User: My target is a HEPN domain-containing protein from Bacteroidales: MNDELRKEIIQYRMESAEALLKEIDSHINNGFYNTAVNRMYYACFYSVSALLLHHLVDGVKTHEGVRQMFGKHFVTTGLLPKDFGKFYTILFARRSAADYEDFLNYDEQSVRELQPKTEAFIKAVHNLINK
My starting antibody Fv is: VH: QVQLQQSGPRLVRPSQTLSLTCAISGDDMDLFGILYSWIRQSPSRGLEWLGRTDLYNPGMNKYAVSVESRITVNPDTSRNQFTLQLNSVTPEDTALYYCARSSSNEDLKGALDYWGQGTLVTVSS VL: QSALTQPASVSGSPGQSITISCTGTSSDVGRGSYIHWYQQHPDKAPKVLLYEASKRPSGVSSRFSGSKSGNTASLTISGLQAEDQADYHCQSGGIRAGWVFGGGTKLTVL

Computed backbone of the complex, before any changes:
């Protein structure tokens, strides 16, 4: 991958994360709680996938691969807190449940408790990309 | 193996909306960076890329400037399909319409590696 | 949007090498642009032949090669065979930009 393509992909992924983050209030206000949680996962996913590419972690093609490489390169190394690894894993699992309609019990309070954690996660990841 | 199956009407009247559907089978939903496109082909214009969407990963669609005021591409993740809506059609929109998938290799973004069978759409009164 | 320019037709004899050009501007073919090539047989959908100007997907013969210099990408077919008779299209675009096809080139094998 040439450097110009790599930078373009990183920027696209960071912008995608920010766009999804900005939509979460609308989903919650309209009562779309499963969608809100799903979009929190994808916002974190895009930010982590940009981080991995910024650090030249190549060959990651799947959501499971992103989760594993995030843990390996940024969580177990101490570059990010263990709580972010746990949070990402929780959202990863809840993404799958929401996709298969297994969880119908999200309420506004529980979703709004996740939102600031999602914001903090993405902020921390983007700070690592920009430093 | 990935297959794209197209469906939709073959005749549309001027000023109406052209709607086509592309159903996907055999794709790995855990992959990311996979984009699905609509392309059309006519003798006078050759191949024209119209727009793209990410079916399984929320994101921003992109459309060709020539049709961006009239086009919508809608993903339907639960049915593994995506649709083309092209509003206010004229006889100049008569073409062979394809859906296609961008390559899943990390360096192949923009390369269209799987194509549907094509749907000839005629716009005529 | 600027079109990519290809010759309308080229021809060659079996065993020869031929080259098809795809010319645009510095912003669509030049530095930092992505060029892909497609082969299309009659009544069939296009098939990706080369990506990123010169890379071959699995299953594409090494007789097909590509290069890019300045604002021109080139597809070369060596050891020309009857089955190579088809239309060939180049495409330019990127992750954030829209995509553009060339006008296409009809290859005739004599």
């Amino acid at each position: 991958m040439n450097d110009e393509l790599r930078k373009e992909i990183i920027q696209y992924r960071m912008e995608s994360a920010e766009a999804l983050l900005k939509e979460i209030d609308s989903h919650i206000n309209n009562g779309f709680y499963n969608t809100a949680v799903n979009r929190m996962y994808y916002a974190c996913f895009y930010s982590v996938s940009a981080l991995l590419l910024h650090h030249l972690v190549d060959g990651v093609k799947t959501h499971e691969g992103v989760r594993q490489m995030f843990g390996k390169h940024f969580v177990t190394t101490g570059l990010l807190p263990k709580d972010f690894g746990k949070f990402y894993t929780i959202l990863f699992a809840r993404r799958s449940a929401a996709d298969y309609e297994d969880f119908l019990n999200y309420d506004e309070q529980s979703v709004r408790e996740l939102q600031p954690k999602t914001e903090a996660f993405i902020k921390a990841v983007h700070n690592l990309i920009n430093k | 193996q990935v297959q794209l199956q197209q469906s939709g009407p073959r005749l549309v009247r001027p000023s109406q909306t052209l709607s086509l559907t592309c159903a996907i089978s055999g794709d790995d939903m855990d992959l990311f960076g996979i984009l699905y496109s609509w392309i059309r082909q006519s003798p006078s214009r050759g191949l024209e890329w119209l727009g793209r969407t990410d079916l399984y990963n929320p994101g921003m669609n992109k459309y060709a400037v020539s049709v961006e005021s009239r086009i919508t591409v809608n993903p339907d993740t639960s049915r593994n399909q995506f649709t083309l809506q092209l509003n206010s059609v004229t006889p100049e929109d008569t073409a062979l319409y394809y859906c296609a998938r961008s390559s899943s290799n990390e360096d192949l973004k923009g390369a269209l590696d799987y194509w549907g069978q094509g749907t000839l759409v005629t716009v005529s009164s | 949007q600027s079109a990519l320019t290809q010759p309308a037709s080229v021809s060659g004899s079996p065993g020869q090498s031929i080259t098809i050009s795809c010319t645009g501007t510095s912003s669509d073919v030049g530095r930092g642009s992505y060029i892909h090539w497609y082969q299309q047989h009659p009544d069939k959908a296009p098939k990706v032949l080369l990506y990123e100007a010169s890379k071959r997907p699995s299953g594409v013969s090494s007789r097909f090669s590509g290069s890019k210099s300045g604002n021109t990408a080139s597809l070369t077919i060596s050891g020309l065979q009857a089955e190579d008779q088809a239309d060939y299209h180049c495409q330019s675009g990127g992750i954030r930009a829209g995509w553009v096809f060339g006008g296409g080139t009809k290859l005739t094998v004599l």
Where do they meet?

Advisor: The site spans target helices bearing E8, Y12, R13, Y42, Y46, H63 and R95, plus the V60–T62 loop. Numbering is sequential along each chain; binder residues carry VH or VL, and unlabelled residues are the target's. All structures, and the binding outcomes drawn from them, are computed rather than measured.

User: VH D30 hydrogen-bonds to the H63 and E64 backbone, and VH P58 rests against R39 and Y42. Is VH D30I+P58G stronger or weaker than the start, our first reference?

Advisor: Much weaker, by prediction. No reliable pose emerges, so contacts cannot explain the drop.

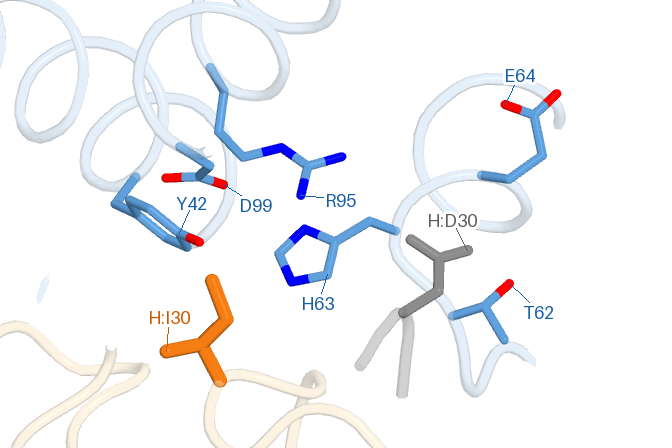
VH D30I overlaid on the reference pose near T62, H63 and E64, with the old side chain gray, the new orange and target residues blue. Dashes in these pictures mark polar contacts in a single prediction; a bond that most other predictions lack is treated as absent in the text.

User: VH D107 has no steady contact, while VL I95 touches E8, I9 and Y12. Is VH D107Y + VL I95Y a downgrade?

Advisor: No, a predicted lateral move, so the reference stays. VL Y95 keeps only I9, but the pose shifts and new contacts, including a VH D54 hydrogen bond to Y46, may compensate.

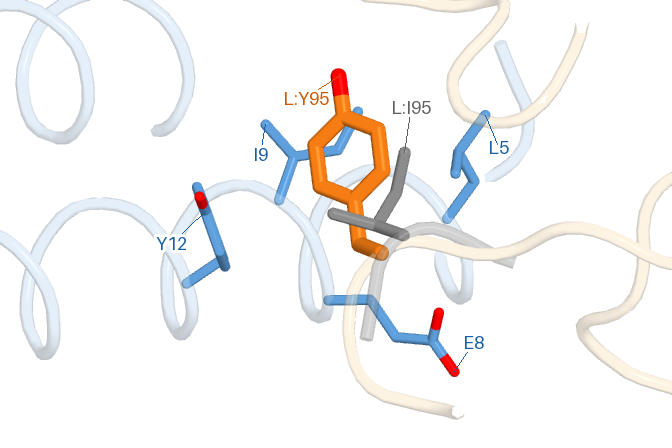
VL I95Y beside L5, E8, I9 and Y12.

User: VH D30 and VH N57 hydrogen-bond to H63, and VH E106 to the G59 backbone. Can I order VH D30Y+N57M+E106K without losing binding?

Advisor: No, predicted binding drops sharply. The design has no dependable pose, and the edits' effects cannot be separated.

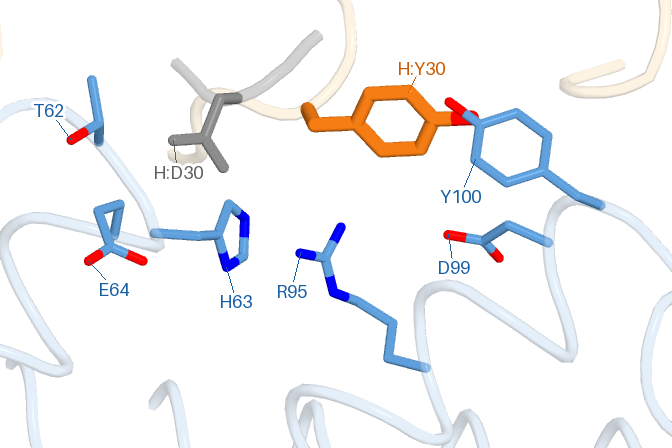
VH D30Y overlaid on the reference pose near H63, E64 and R95.

User: VH G33 has no steady contact, and VH Y56 makes a backbone hydrogen bond to Y42. Does VH G33E+Y56E hurt binding?

Advisor: No, it is predicted to help greatly, and this becomes the reference. VH E33 lies against Y12 and forms a salt bridge with R13. VH E56 bridges to R95, touches Y42 and hydrogen-bonds to H63 and R39. Pairing acids with two arginines probably drives the gain, though neither edit is isolated.

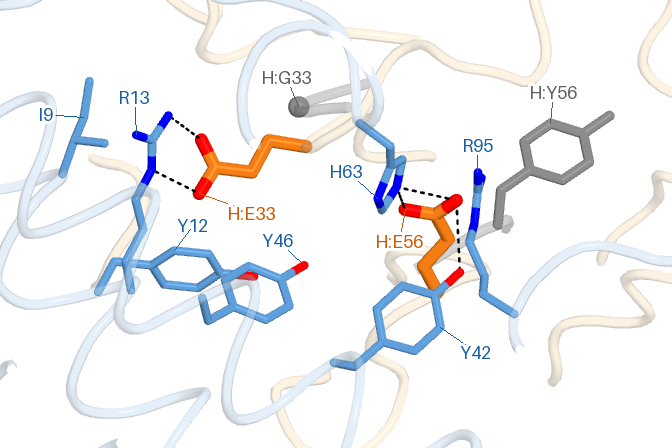
VH G33E+Y56E among Y12, R13, Y42, H63 and R95.

User: VH E33 now pairs with R13, and VH M60 lies along Y12, E15 and S16. Does VH E33Y+M60R push affinity up or down?

Advisor: Far down, as modelled. VH Y33 hydrogen-bonds to R13 and touches Y46, while VH R60 keeps only Y12. Both the R13 and R95 salt bridges disappear, a likely cause.

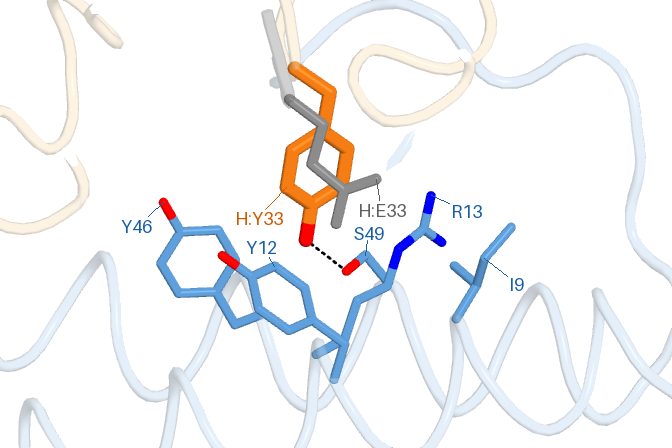
VH E33Y beside Y12, R13 and Y46.

User: VH L31 leans on K61, and VH E56 engages H63 and R95. Is VH L31E+E56Y stronger or weaker than the reference?

Advisor: Much weaker in the prediction. VH E31 only grazes K61 and H63. VH Y56 keeps R39 and Y42 but loses H63 and R95, suggesting that a neutral ring cannot replace the carboxylate.

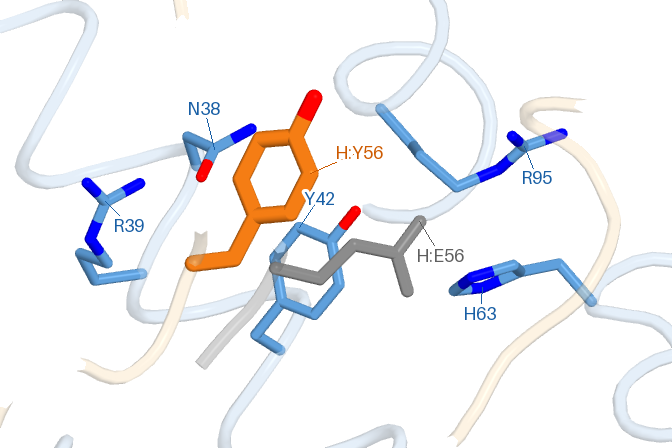
VH E56Y near R39, Y42, H63 and R95.

User: VH L31 contacts K61, VH L35 brushes Y12, and VH E106 now just grazes K61. Should VH L31E+L35F+E106L count as a downgrade?

Advisor: No, a predicted upgrade, and the new reference. VH F35 settles against Y12, while VH E31 and VH L106 hardly reach the target. Better aromatic packing is a plausible reason, although the three edits share the credit.

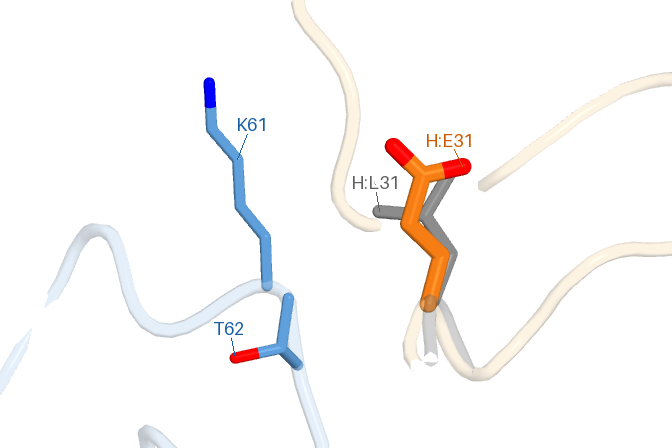
VH L31E beside K61 and T62.

User: VL G32 skims E4, L5 and E8, and VL S33 skims L5. Can I order VL G32V+S33M without sacrificing binding?

Advisor: Yes, binding is expected to hold steady, and the reference stays. VL V32 has no steady contact. VL M33 picks up E4 as VL R31 lets go of it, perhaps an even trade.

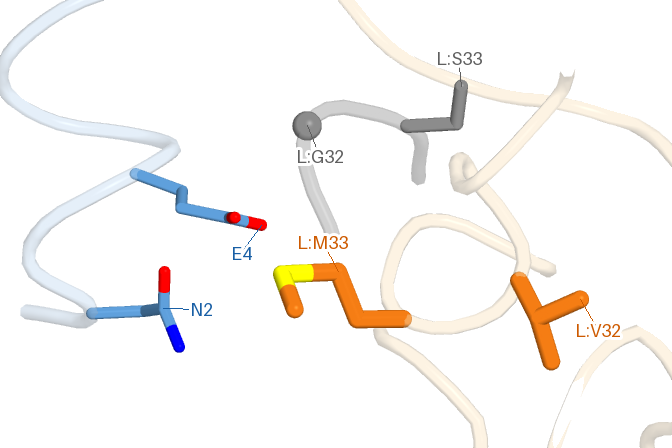
VL G32V+S33M near N2 and E4, with the reference overlaid on the new pose.

User: VH D54 hydrogen-bonds to Y46, VL R31 contacts N2 and E4, and VL I95 meets E8, I9 and Y12. Does VH D54L + VL R31I+I95L hurt?

Advisor: Yes, it hurts predicted binding. VH L54 touches Y12, VL I31 loses steady contact, and VL L95 keeps the same neighbours. Despite gains elsewhere, VH E56 loses H63 and R95, which may explain the decline.

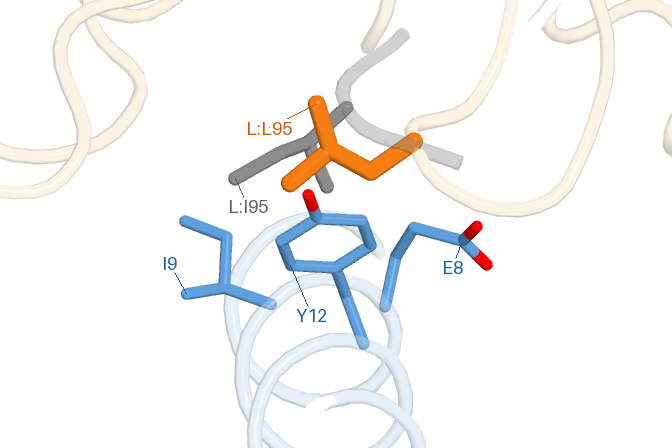
VL I95L beside E8, I9 and Y12.

User: VH F35 and VH M60 both rest on Y12. Which way does VH F35H+M60Q move affinity?

Advisor: Steeply down, by prediction. More polar side chains might cover Y12 poorly, but without a trustworthy pose that is conjecture.

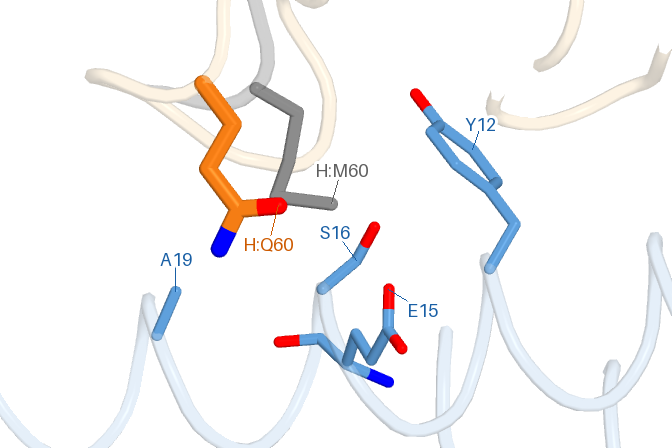
VH M60Q overlaid on the reference pose near Y12, E15 and S16.

User: With VH F35 against Y12 and VL R31 at N2 and E4, is VH F35L + VL R31L a stronger or weaker binder?

Advisor: Weaker, as computed. VH L35 scarcely reaches Y12, VL L31 keeps only E4, and VH E56 loses its R95 bridge. The phenylalanine ring may help seat the surrounding interface.

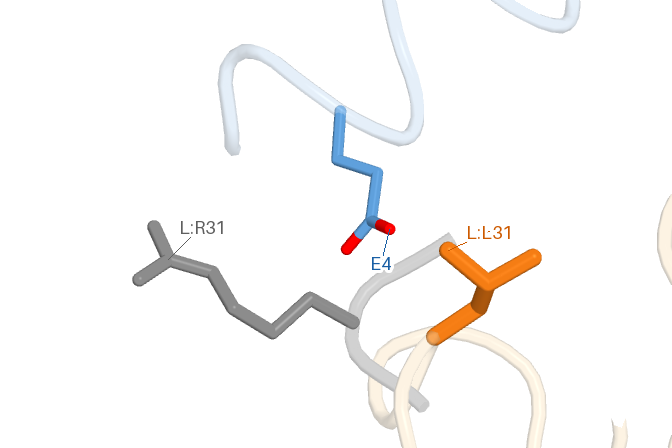
VL R31L beside E4.

User: VH F32 nestles among F45, V66 and V60–H63, while VH N105 brushes R13, V60 and K61. Is VH F32W+N105D a downgrade?

Advisor: Yes, a predicted downgrade. VH W32 adds R13 and S49, and VH D105 bridges to K61, but VH D30 and VH E56 lose their hydrogen bonds to H63. The bulkier ring may displace its neighbours.

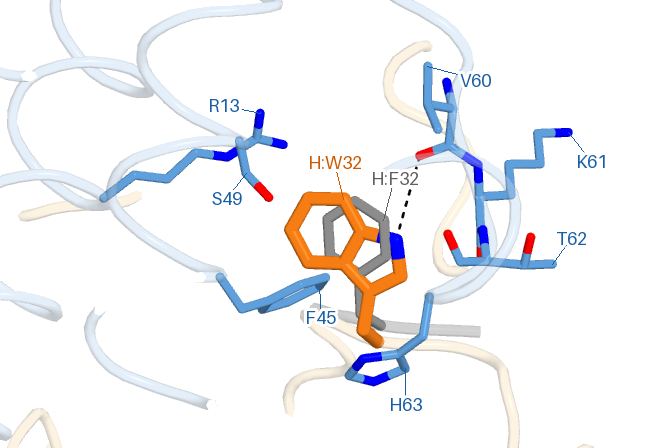
VH F32W among R13, F45, S49, K61 and H63.

User: VL I95 sits against E8, I9 and Y12, and VL R96 forms salt bridges with E8 and E15. Can I order VL I95Y+R96Y and keep binding?

Advisor: No, expect a large drop. Both tyrosines touch that helix, but the E8 and E15 bridges vanish, as does VH E56's to R95. Since VL I95Y is tolerated in an earlier design, losing the arginine's charge is the likelier cause.

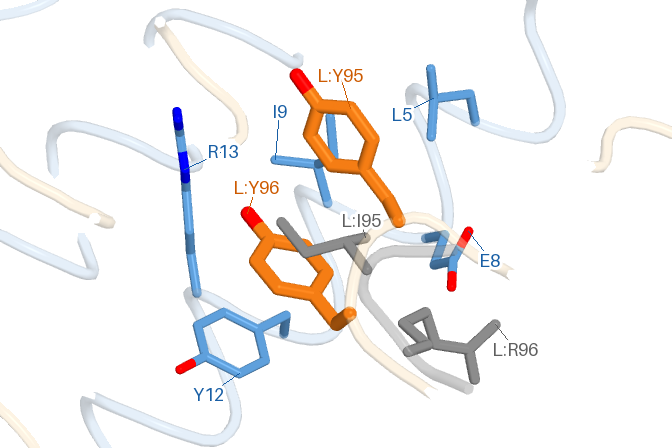
VL I95Y+R96Y near E8, I9 and Y12, with the reference overlaid on the new pose.

User: VH M29 makes a backbone hydrogen bond to R95, VH M60 covers Y12, E15 and S16, and VL R31 meets N2 and E4. Does VH M29Q+M60T + VL R31K hurt?

Advisor: No, predicted binding is essentially unchanged, and the reference stays. VH Q29 grazes R95, VL K31 keeps E4, and VH D54 loses its bond to Y46. VH T60 both touches and hydrogen-bonds to Y12, possibly offsetting the losses.

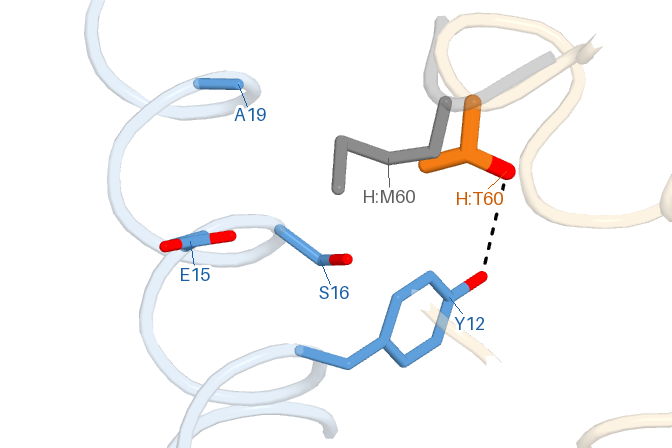
VH M60T beside Y12, E15 and S16.

User: VH F35 contacts Y12, VH E56 holds H63 and R95, and VL E52 brushes L5. Does VH F35Y+E56D + VL E52D raise or lower affinity?

Advisor: It lowers predicted affinity greatly. VH Y35 adds a hydrogen bond to Y12, VL D52 has no steady contact, and VH D56 engages only Y42. Aspartate keeps the charge but, one carbon shorter, apparently cannot reach H63 and R95.

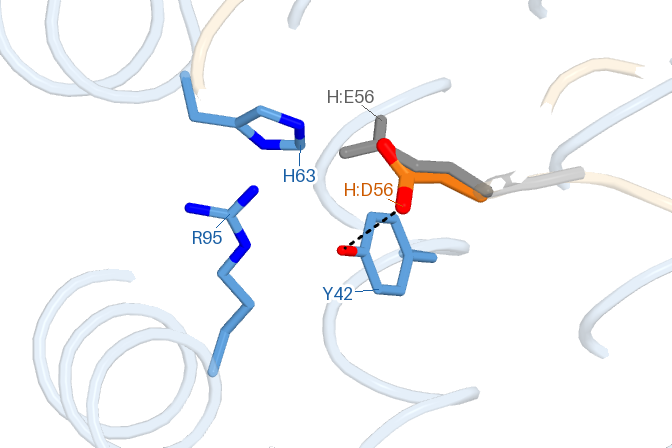
VH E56D near Y42, H63 and R95.

User: VH E33 pairs with R13, and VH E56 with R95. Is VH E33G+E56Y stronger or weaker than the reference?

Advisor: Weaker, as modelled. VH G33 makes no steady contact, and VH Y56 lies against N38 and Y42. Restoring these starting residues removes both salt bridges, which probably accounts for the loss.

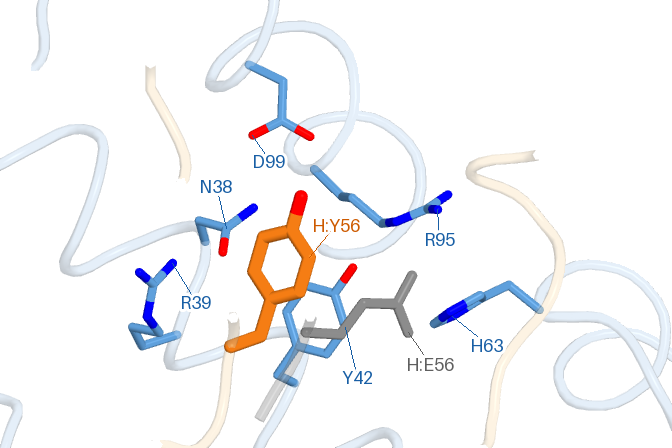
VH E56Y near N38, Y42, H63 and R95.

User: VH D30 hydrogen-bonds to H63 and E64 and now shares R95 with VH E56. Is VH D30N+E56D a downgrade?

Advisor: Yes, by prediction. VH N30 keeps T62 and the H63 backbone bond, and VH D56 keeps R39 and Y42. Neither bridges to R95, presumably because one lacks the charge and the other the length.

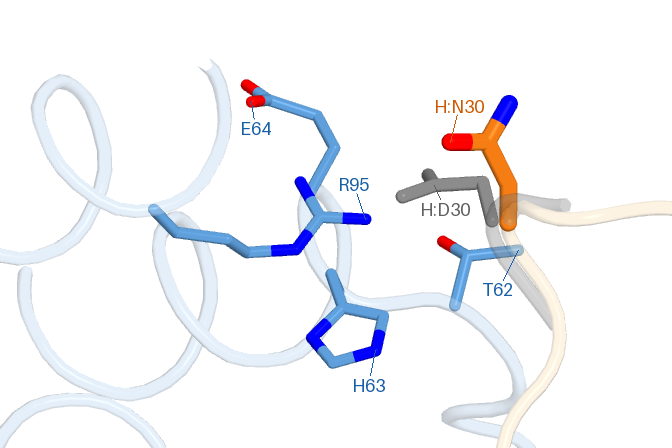
VH D30N beside T62, H63, E64 and R95.

User: Which design comes out best?

Advisor: The reference carrying VH L31E+G33E+L35F+Y56E+E106L, with VL unchanged: VH: QVQLQQSGPRLVRPSQTLSLTCAISGDDMDEFEIFYSWIRQSPSRGLEWLGRTDLENPGMNKYAVSVESRITVNPDTSRNQFTLQLNSVTPEDTALYYCARSSSNLDLKGALDYWGQGTLVTVSS VL: QSALTQPASVSGSPGQSITISCTGTSSDVGRGSYIHWYQQHPDKAPKVLLYEASKRPSGVSSRFSGSKSGNTASLTISGLQAEDQADYHCQSGGIRAGWVFGGGTKLTVL
Its interface is confidently modelled, and it is predicted to bind far better than the start.

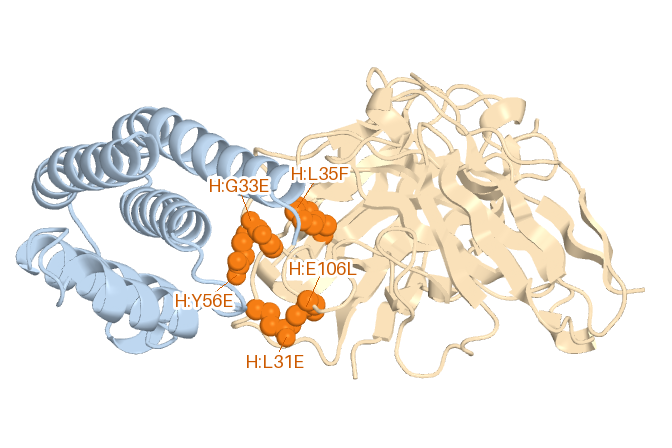
The whole final complex, with the target pale blue, the binder pale orange and side chains that differ from the start as orange spheres.

User: What does this target want from a binder?

Advisor: The predictions favor matched charges around snug hydrophobic packing. VH E33 pairs with R13, VH D30 and VH E56 with R95, and VL R96 with E8 and E15. Glutamate at VH 56 has the most consistent support, since every design seen to lose its R95 bridge fares worse. Phenylalanine suits VH 32, between F45 and the V60–T62 loop, and VH 35, against Y12. VH M60 and VL I95 also cover Y12, though both positions tolerate some change.

Because the edits come in groups, individual preferences remain inferences. The predictions argue against removing those charges, shortening VH E56, enlarging VH F32, or trading VH F35 for a smaller or more polar side chain.